The target is a VWA domain-containing protein from Acidobacteriota, possibly a single domain of it. The site, approached here by an antibody Fv, spans acidic loops and a neighbouring strand surface flanked by arginines. Everything said here about structures and binding was computed, not measured.

Target sequence: MGASLGLIALSLLLATTERAVAVVQAPDSPVRLEKLKILSTDDAPPVLIYAATNLTDNELEQFTVTVFVFNREGRLKARQVAPGRRTLEARGTKYSAMVLDVGAIDATDTFMAGVDQAQRAGSEQWWRSDLRTLAEEAAKRSLSLKPVA

Starting Fv: VH: DVQLQESGPSLVKPSQTLSLTCSVTGDSIRNKAWSWIRKFPGNRLEYMGYVDLTGYVYYNPSLKSRISITRDTSKNQYYLDLNSVTTEDTATYYCANKSGSYWGQGTLVTVSA VL: DIVLTQSPATLSVTPGNSVSLSCRASQSIKYYLHWYQQKSHESPRLLIKYKKTLQSGIPSRFSGSGSGTDFTLSINSVETEDFGMYFCQQSAEFPPTFGGGTKLEIK

Modelled complex:
Amino acid sequence: MGASLGLIALSLLLATTERAVAVVQAPDSPVRLEKLKILSTDDAPPVLIYAATNLTDNELEQFTVTVFVFNREGRLKARQVAPGRRTLEARGTKYSAMVLDVGAIDATDTFMAGVDQAQRAGSEQWWRSDLRTLAEEAAKRSLSLKPVA
Amino acid sequence: DVQLQESGPSLVKPSQTLSLTCSVTGDSIRNKAWSWIRKFPGNRLEYMGYVDLTGYVYYNPSLKSRISITRDTSKNQYYLDLNSVTTEDTATYYCANKSGSYWGQGTLVTVSA
Amino acid sequence: DIVLTQSPATLSVTPGNSVSLSCRASQSIKYYLHWYQQKSHESPRLLIKYKKTLQSGIPSRFSGSGSGTDFTLSINSVETEDFGMYFCQQSAEFPPTFGGGTKLEIK
């Protein structure tokens, strides 16, 4: 049996580094992500934590969050999609976490996250966006703006 | 209670396309990433690829020119197509979620003239 | 691709005794090492993820350890239902790869 939730939380507080995550958001996205952090330790997979806010007047049954990992050259290294919290009330906010299963992460890797699909309660139709192009463009802009040592 | 079951032919002739279906019950396939894995005679396991929650696919480079993984969310099924098979593709084929916590029972596919 | 080498190929043990199964990676994979059990005519069963995290429903006599390139699955006080094949799998780089397996059999 692995560590209890309490022990895991304590370990994160004592040995954890935080990594920033940029938000990539489609203009018409029904969900906004905020308060994103990646918590890393040397001995466990990283965890993305975030708050998701429903920007619409309709309940959302579900949505997905995509994490993009870019290397120092700005090339996409990995992509992972996971479900967000179900039943996100109109204008409501829920906090969530996502264990990252994106392979080995280097200190110079950068991260972006966004919501790329959502389903309104009572509807079989899905809102969708292709965030990859937006994320890749944002990564290239970020690289070109950074002072190179 | 997520359950997976493979279905498809048990015998395929060389040069044909091996087509398998994984039927999922107990959850929507939109909620997980789904893999195909095969086990050759002699206990060698090979990860073939997966489809993520948004339908994006990732293939083992050793199979990239021959493999297709697709899904049909309305039927709650996902599929493997492996083109141009040879006897070296004889294996037990498994569907599984990407995390490895749910597996089908496996289906033996023999490639023989 | 990352090669995982498992040893020994076969391990004979009397129930009640403890065993350790080895998995070596061709390069560092940090904690991206997972363990599966597969009994005859059954599907693989995930035992441990990320080197040491025991999965739900898996008996506490199973544990994982190791670092970098050398990993160990330990079974304390082997029970008769534990006999079968054990595979390690890495997820540090795509595609994931598996070791060749260790057969755990009754002595």
């Amino acid at each position: 049996m692995g560590a209890s939730l309490g022990l895991i939380a304590l370990s994160l507080l004592l040995a954890t580094t935080e990594r920033a995550v940029a938000v990539v958001q489609a203009p018409d996205s029904p969900v906004r992500l905020e308060k994103l952090k990646i918590l890393s330790t040397d001995d466990a997979p990283p965890v993305l934590i975030y708050a998701a806010t429903n920007l619409t007047d309709n309940e959302l049954e579900q949505f997905t969050v995509t994490v993009f990992v870019f290397n120092r050259e700005g090339r996409l290294k990995a992509r992972q999609v996971a479900p967000g919290r179900r039943t996100l009330e109109a204008r409501g906010t829920k906090y969530s976490a996502m264990v990252l299963d994106v392979g080995a992460i280097d200190a110079t890797d950068t991260f972006m996250a966004g919501v790329d699909q959502a389903q309104r309660a009572g509807s079989e139709q899905w809102w969708r966006s292709d965030l990859r192009t937006l994320a890749e463009e944002a990564a290239k802009r970020s690289l070109s703006l950074k002072p190179v040592a | 209670d997520v359950q997976l079951q493979e279905s498809g032919p048990s015998l395929v002739k060389p040069s044909q396309t091996l087509s398998l279906t994984c039927s999922v019950t107990g959850d929507s396939i939109r909620n997980k990433a789904w893999s195909w894995i095969r086990k050759f005679p002699g206990n060698r396991l090979e990860y073939m690829g997966y489809v993520d929650l948004t339908g994006y696919v990732y293939y083992n480079p050793s199979l990239k020119s021959r493999i297709s993984i697709t899904r049909d969310t309305s039927k709650n099924q996902y599929y493997l197509d492996l083109n141009s098979v040879t006897t070296e593709d004889t294996a037990t084929y498994y569907c599984a979620n990407k995390s490895g916590s749910y597996w089908g029972q496996g289906t033996l596919v023999t490639v023989s003239a | 691709d990352i090669v995982l080498t498992q040893s020994p190929a076969t391990l004979s043990v009397t129930p009640g005794n403890s065993v350790s199964l080895s998995c070596r990676a061709s390069q560092s994979i940090k904690y991206y090492l997972h363990w599966y059990q597969q009994k005859s005519h059954e599907s693989p069963r995930l035992l441990i993820k990320y080197k040491k995290t025991l999965q739900s429903g898996i008996p506490s006599r199973f544990s994982g350890s190791g670092s970098g390139t050398d990993f160990t699955l330990s079974i304390n006080s082997v029970e008769t239902e534990d006999f079968g094949m054990y595979f390690c799998q890495q997820s540090a780089e795509f595609p994931p790869t598996f070791g060749g397996g260790t057969k755990l059999e009754i002595k």

Numbering is sequential along each chain, and residues not labelled heavy-chain or light-chain belong to the target.

The first candidate was light-chain p.Tyr50Arg in CDR-L2, where the tyrosine rested against Pro45. Computed binding went down sharply, and the starting design remained the running best. No reliable pose emerged, so any explanation is tentative, but a flexible cation may be a poor substitute for a ring against proline.

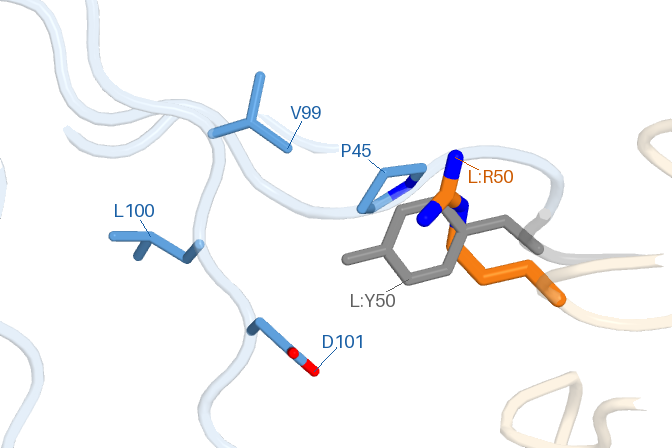
Light-chain p.Tyr50Arg near Pro45, Val99, Leu100 and Asp101, with the old side chain gray, the new one orange and target residues blue. Each close-up shows one of several predicted models, with close polar atoms joined by dashes; the text goes by what most predictions agree on, which may be fewer bonds.

Next came heavy-chain p.Arg30Trp and p.Asn31Arg in CDR-H1. The old arginine touched Trp126 but sat near the like charge of Arg128, while the asparagine only grazed Gln62, Pro83 and Arg86. The pair was predicted to be beneficial and became the running best. The tryptophan lay against Gln62 and Trp126, and the new arginine hydrogen-bonded to Gln62 and touched Arg86 despite their shared charge. Broader packing and the added bond may have helped, though neither change can be credited alone.

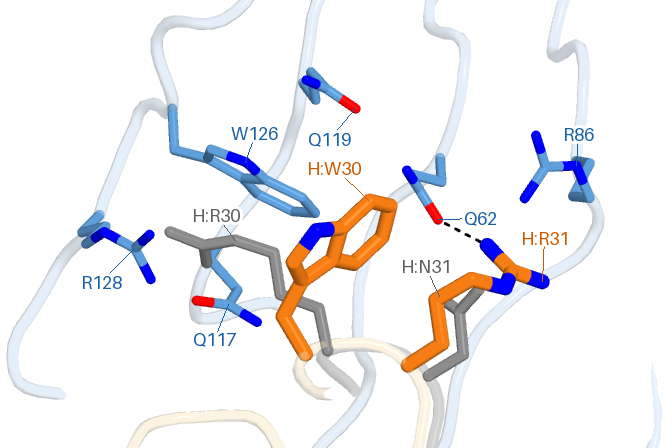
Heavy-chain p.Arg30Trp and p.Asn31Arg with Gln62, Arg86, Trp126 and Arg128.

Light-chain p.Tyr31Arg and p.Tyr50Ala replaced two rings at once. The first, in CDR-L1, covered Asp42 through Pro46 and hydrogen-bonded to the Ala44 backbone; the second touched Pro45 and Val99. This was a much poorer predicted binder and was dropped. The arginine bonded to the backbone of Asp42 and Asp43, the alanine held no stable contact, and light-chain Lys51 lost its salt bridge to Asp43. Uncovering Pro45 from both positions was plausibly costly.

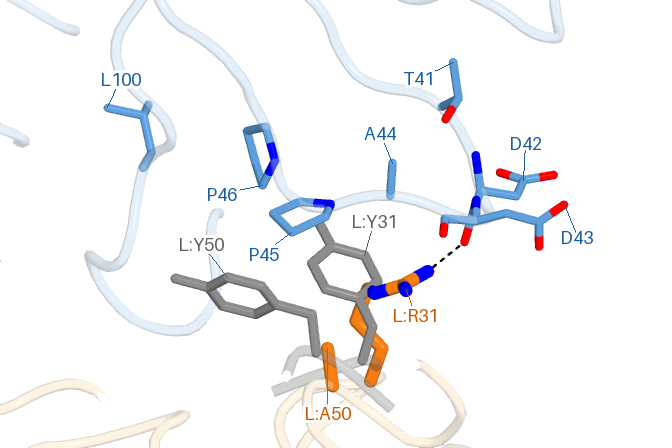
Light-chain p.Tyr31Arg and p.Tyr50Ala beside the loop from Thr41 to Pro46.

In CDR-H2, heavy-chain p.Leu53Glu replaced a leucine that nestled against Thr64, Val81, Ala82 and Pro83, its backbone bonded to Gln117. Computed binding fell steeply, so the leucine stayed. The complex could not be modelled with confidence, but a carboxylate would probably be hard to bury on this largely nonpolar patch.

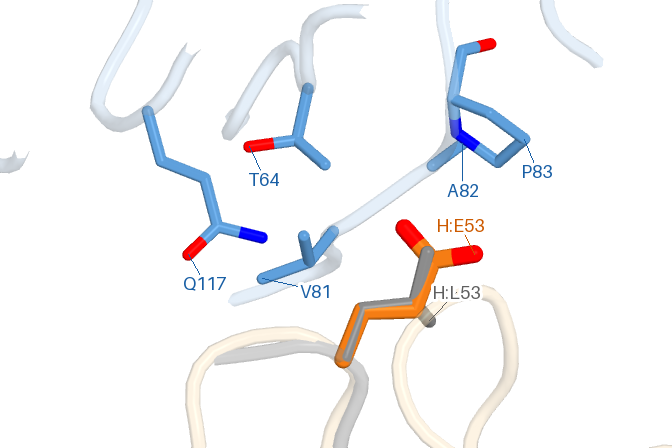
Heavy-chain p.Leu53Glu with Thr64, Val81, Ala82, Pro83 and Gln117.

Light-chain p.Ala92Gly trimmed a CDR-L3 residue that made a backbone-to-backbone hydrogen bond with Ala104. Computed binding went up, and the change joined the running best. The glycine only brushed Gly103 and Ala104, and heavy-chain Lys98 lost its salt bridge to Asp101. These contacts do not explain the gain, though extra backbone freedom is one possibility.

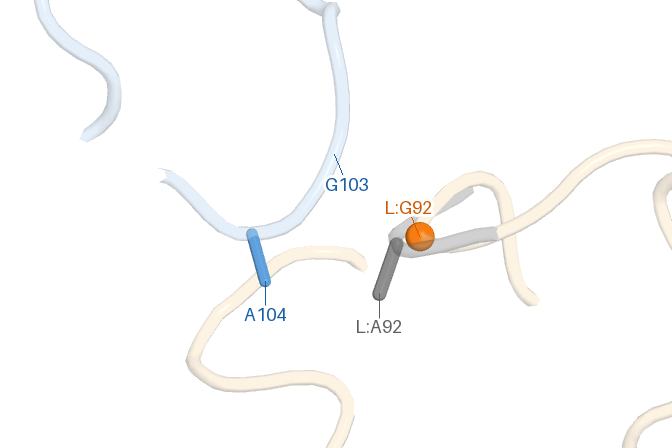
Light-chain p.Ala92Gly beside Gly103 and Ala104.

Light-chain p.Tyr31Val was then tried where the tyrosine lay along Asp43 through Pro46 and bonded to the Ala44 backbone. The result was a better predicted binder and the new running best. Valine lost that bond but still touched Asp43, Ala44 and Pro45, and light-chain Lys52 gained packing against Asp43. A compact nonpolar group may let this loop settle more snugly.

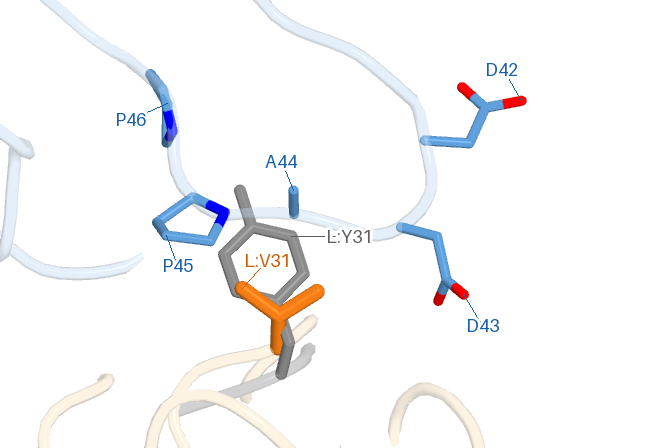
Light-chain p.Tyr31Val along the loop from Asp42 to Pro46.

Heavy-chain p.Tyr58Gln altered a CDR-H2 tyrosine that hydrogen-bonded to Arg79. It was predicted to be neutral and was not kept. Glutamine found no lasting partner, heavy-chain Thr54 lost touch with Gln117, and heavy-chain Tyr56 lost its bond to Arg132. These interactions apparently contributed little.

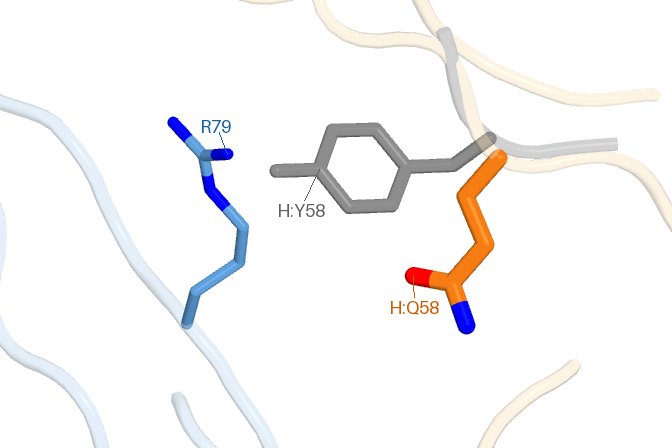
Heavy-chain p.Tyr58Gln near Arg79.

With light-chain p.Tyr32Arg, the residue replaced was a CDR-L1 tyrosine touching Pro45, Asp101 and Gly103 and bonded to the Leu100 backbone. Computed binding dropped a long way, leaving the running best unchanged. Arginine kept the backbone bond and formed a salt bridge with Asp101, but no longer reached Pro45 or Gly103, and light-chain Lys30 slipped off Ala104. Charge pairing seemingly could not replace a ring spanning both loops.

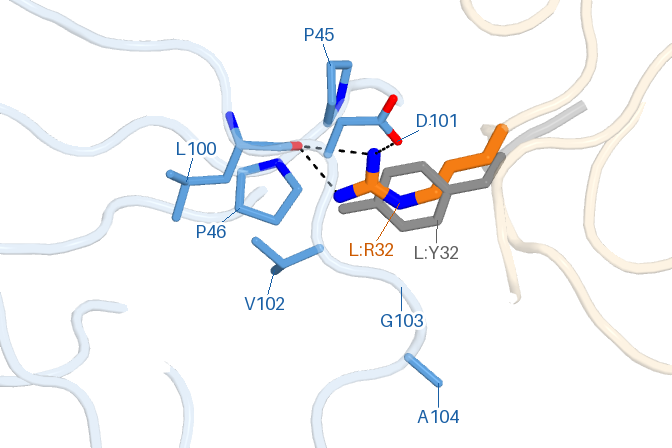
Light-chain p.Tyr32Arg with Pro45, Pro46 and Leu100 through Ala104.

Another candidate combined heavy-chain p.Trp30Glu with light-chain p.Lys51Ala. The tryptophan contacted Gln62 and Trp126, and the CDR-L2 lysine paired with Asp43. Together the changes were predicted to be deleterious and were discarded. Glutamate still touched Trp126 and gained a salt bridge to Arg128, but it left Gln62, and the alanine engaged nothing consistently. Light-chain Tyr50 also lost a hydrogen bond to Asp101. Either change could have been responsible.

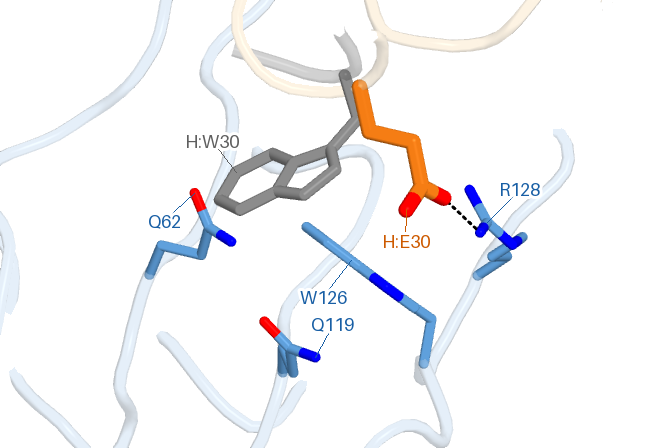
Heavy-chain p.Trp30Glu with Gln62, Gln119, Trp126 and Arg128.

Light-chain p.Tyr32Ile and p.Ser91Asn changed the same loop-spanning tyrosine and a CDR-L3 serine bonded to Asp101. This candidate was a far poorer predicted binder and was set aside. Asparagine preserved the bond, but isoleucine reached only Gly103. Light-chain Tyr50 let go of Asp101, while heavy-chain Lys98 regained it. Loss of the ring is the likelier cause, although the asparagine was never tested alone.

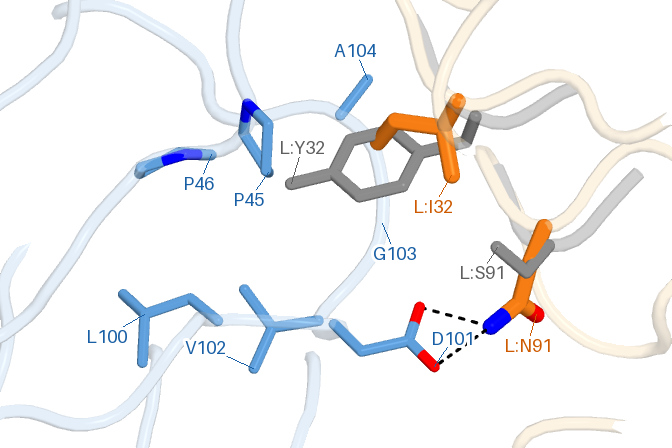
Light-chain p.Tyr32Ile and p.Ser91Asn with Pro45 and Leu100 through Ala104.

Heavy-chain p.Leu53Val shortened the leucine seated on Thr64 and Val81 through Pro83. Computed binding went down, and leucine was retained. Valine touched only Val81 and Ala82, and the backbone bond to Gln117 disappeared. Alongside the glutamate result, this suggests that the patch needs reach as well as nonpolar character.

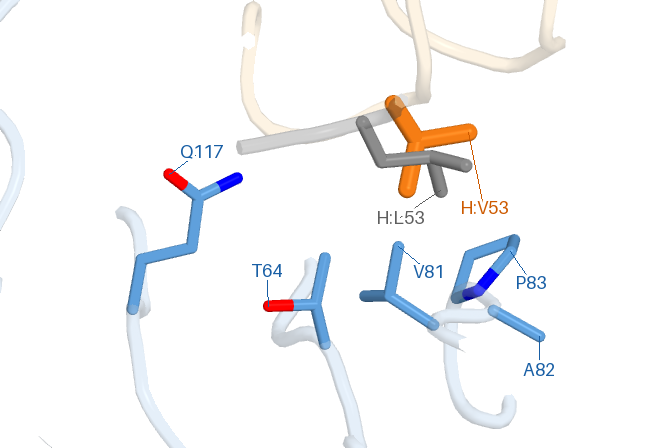
Heavy-chain p.Leu53Val with Thr64, Val81, Ala82, Pro83 and Gln117.

Heavy-chain p.Tyr56His swapped the CDR-H2 ring that hydrogen-bonded to Arg132. Computed binding was essentially unchanged, and the running best stood. Histidine merely skimmed Arg79, and heavy-chain Asp52 lost its salt bridge to that arginine. Such polar contacts may be worth little when water competes for them.

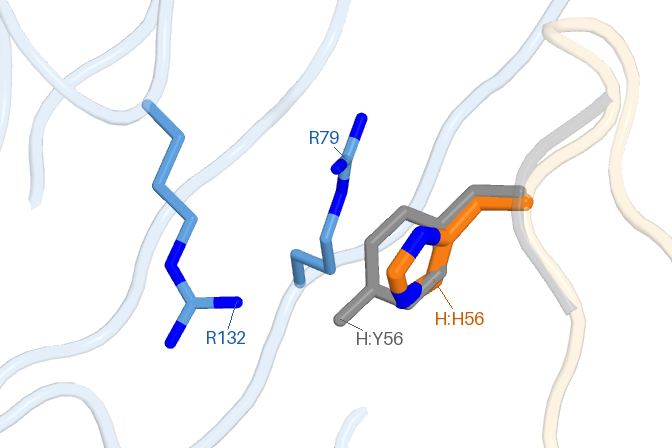
Heavy-chain p.Tyr56His near Arg79 and Arg132.

Heavy-chain p.Tyr50Phe was paired with light-chain p.Tyr50Leu. The heavy-chain tyrosine, in CDR-H2, hardly reached Arg79, whereas the light-chain one touched Pro45, Val99 and Asp101 and hydrogen-bonded to the aspartate. The combination was predicted to be strongly deleterious and was rejected. Phenylalanine made no persistent contact, leucine kept only Pro45, and light-chain Tyr32 lost Asp101, though heavy-chain Lys98 paired with it again. The light-chain change is the likelier cause, consistent with earlier replacements there, but it was not isolated.

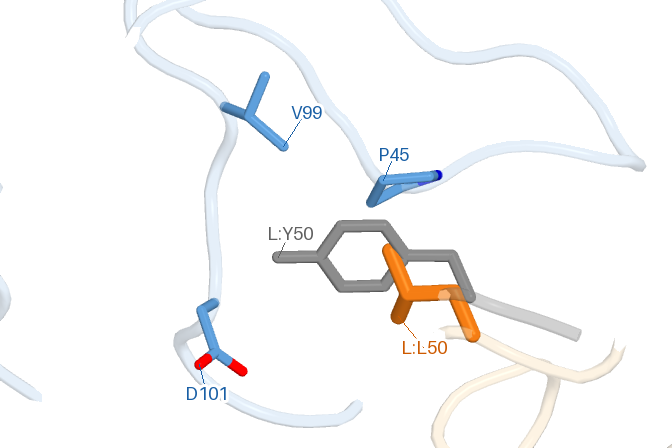
Light-chain p.Tyr50Leu with Pro45, Val99 and Asp101.

Heavy-chain p.Thr54Ile replaced a CDR-H2 threonine that bonded to Arg79 and touched Val81 and Gln117. It proved neutral in the prediction and was not adopted. Isoleucine kept the packing and added Asp116, and heavy-chain Tyr56 gained a bond to Asp130. However, both the threonine's bond and the heavy-chain Asp52 salt bridge to Arg79 vanished, so gains and losses may have cancelled.

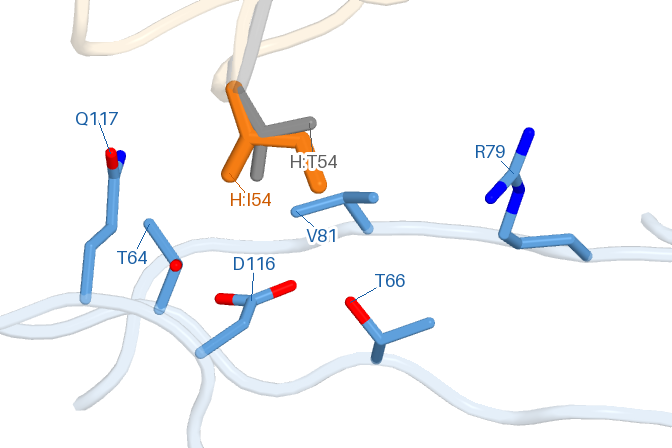
Heavy-chain p.Thr54Ile with Arg79, Val81, Asp116 and Gln117.

The best design overall carried heavy-chain p.Arg30Trp and p.Asn31Arg with light-chain p.Tyr31Val and p.Ala92Gly. It was a far better predicted binder than the start, with a confidently modelled interface in which light-chain Gly92 did make the backbone bond to Ala104.

Final Fv: VH: DVQLQESGPSLVKPSQTLSLTCSVTGDSIWRKAWSWIRKFPGNRLEYMGYVDLTGYVYYNPSLKSRISITRDTSKNQYYLDLNSVTTEDTATYYCANKSGSYWGQGTLVTVSA VL: DIVLTQSPATLSVTPGNSVSLSCRASQSIKVYLHWYQQKSHESPRLLIKYKKTLQSGIPSRFSGSGSGTDFTLSINSVETEDFGMYFCQQSGEFPPTFGGGTKLEIK

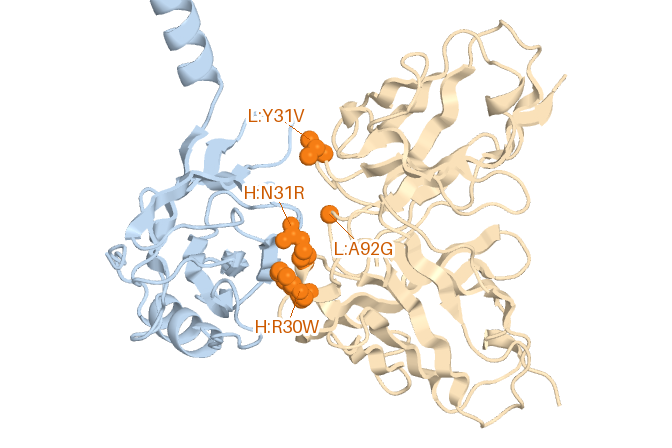
The final complex, with the target pale blue, the binder pale orange and side chains that differ from the start as orange spheres.

For this target, the predictions favor tyrosines at light-chain positions 32 and 50, covering Pro45 and the loop around Asp101, and a full-length leucine at heavy-chain 53 over Val81 through Pro83. They also favor compact valine at light-chain 31, glycine at light-chain 92, and the tryptophan and arginine pair at heavy-chain 30 and 31 near Gln62 and Trp126. Light-chain Lys51 and Lys52 complement Asp43, though their individual value was not established, while heavy-chain 54, 56 and 58 each tolerated the substitution tried. The predictions argue against shortening or charging heavy-chain 53, and against trading light-chain Tyr32 or Tyr50 for arginine or an aliphatic side chain, even when a new salt bridge is on offer.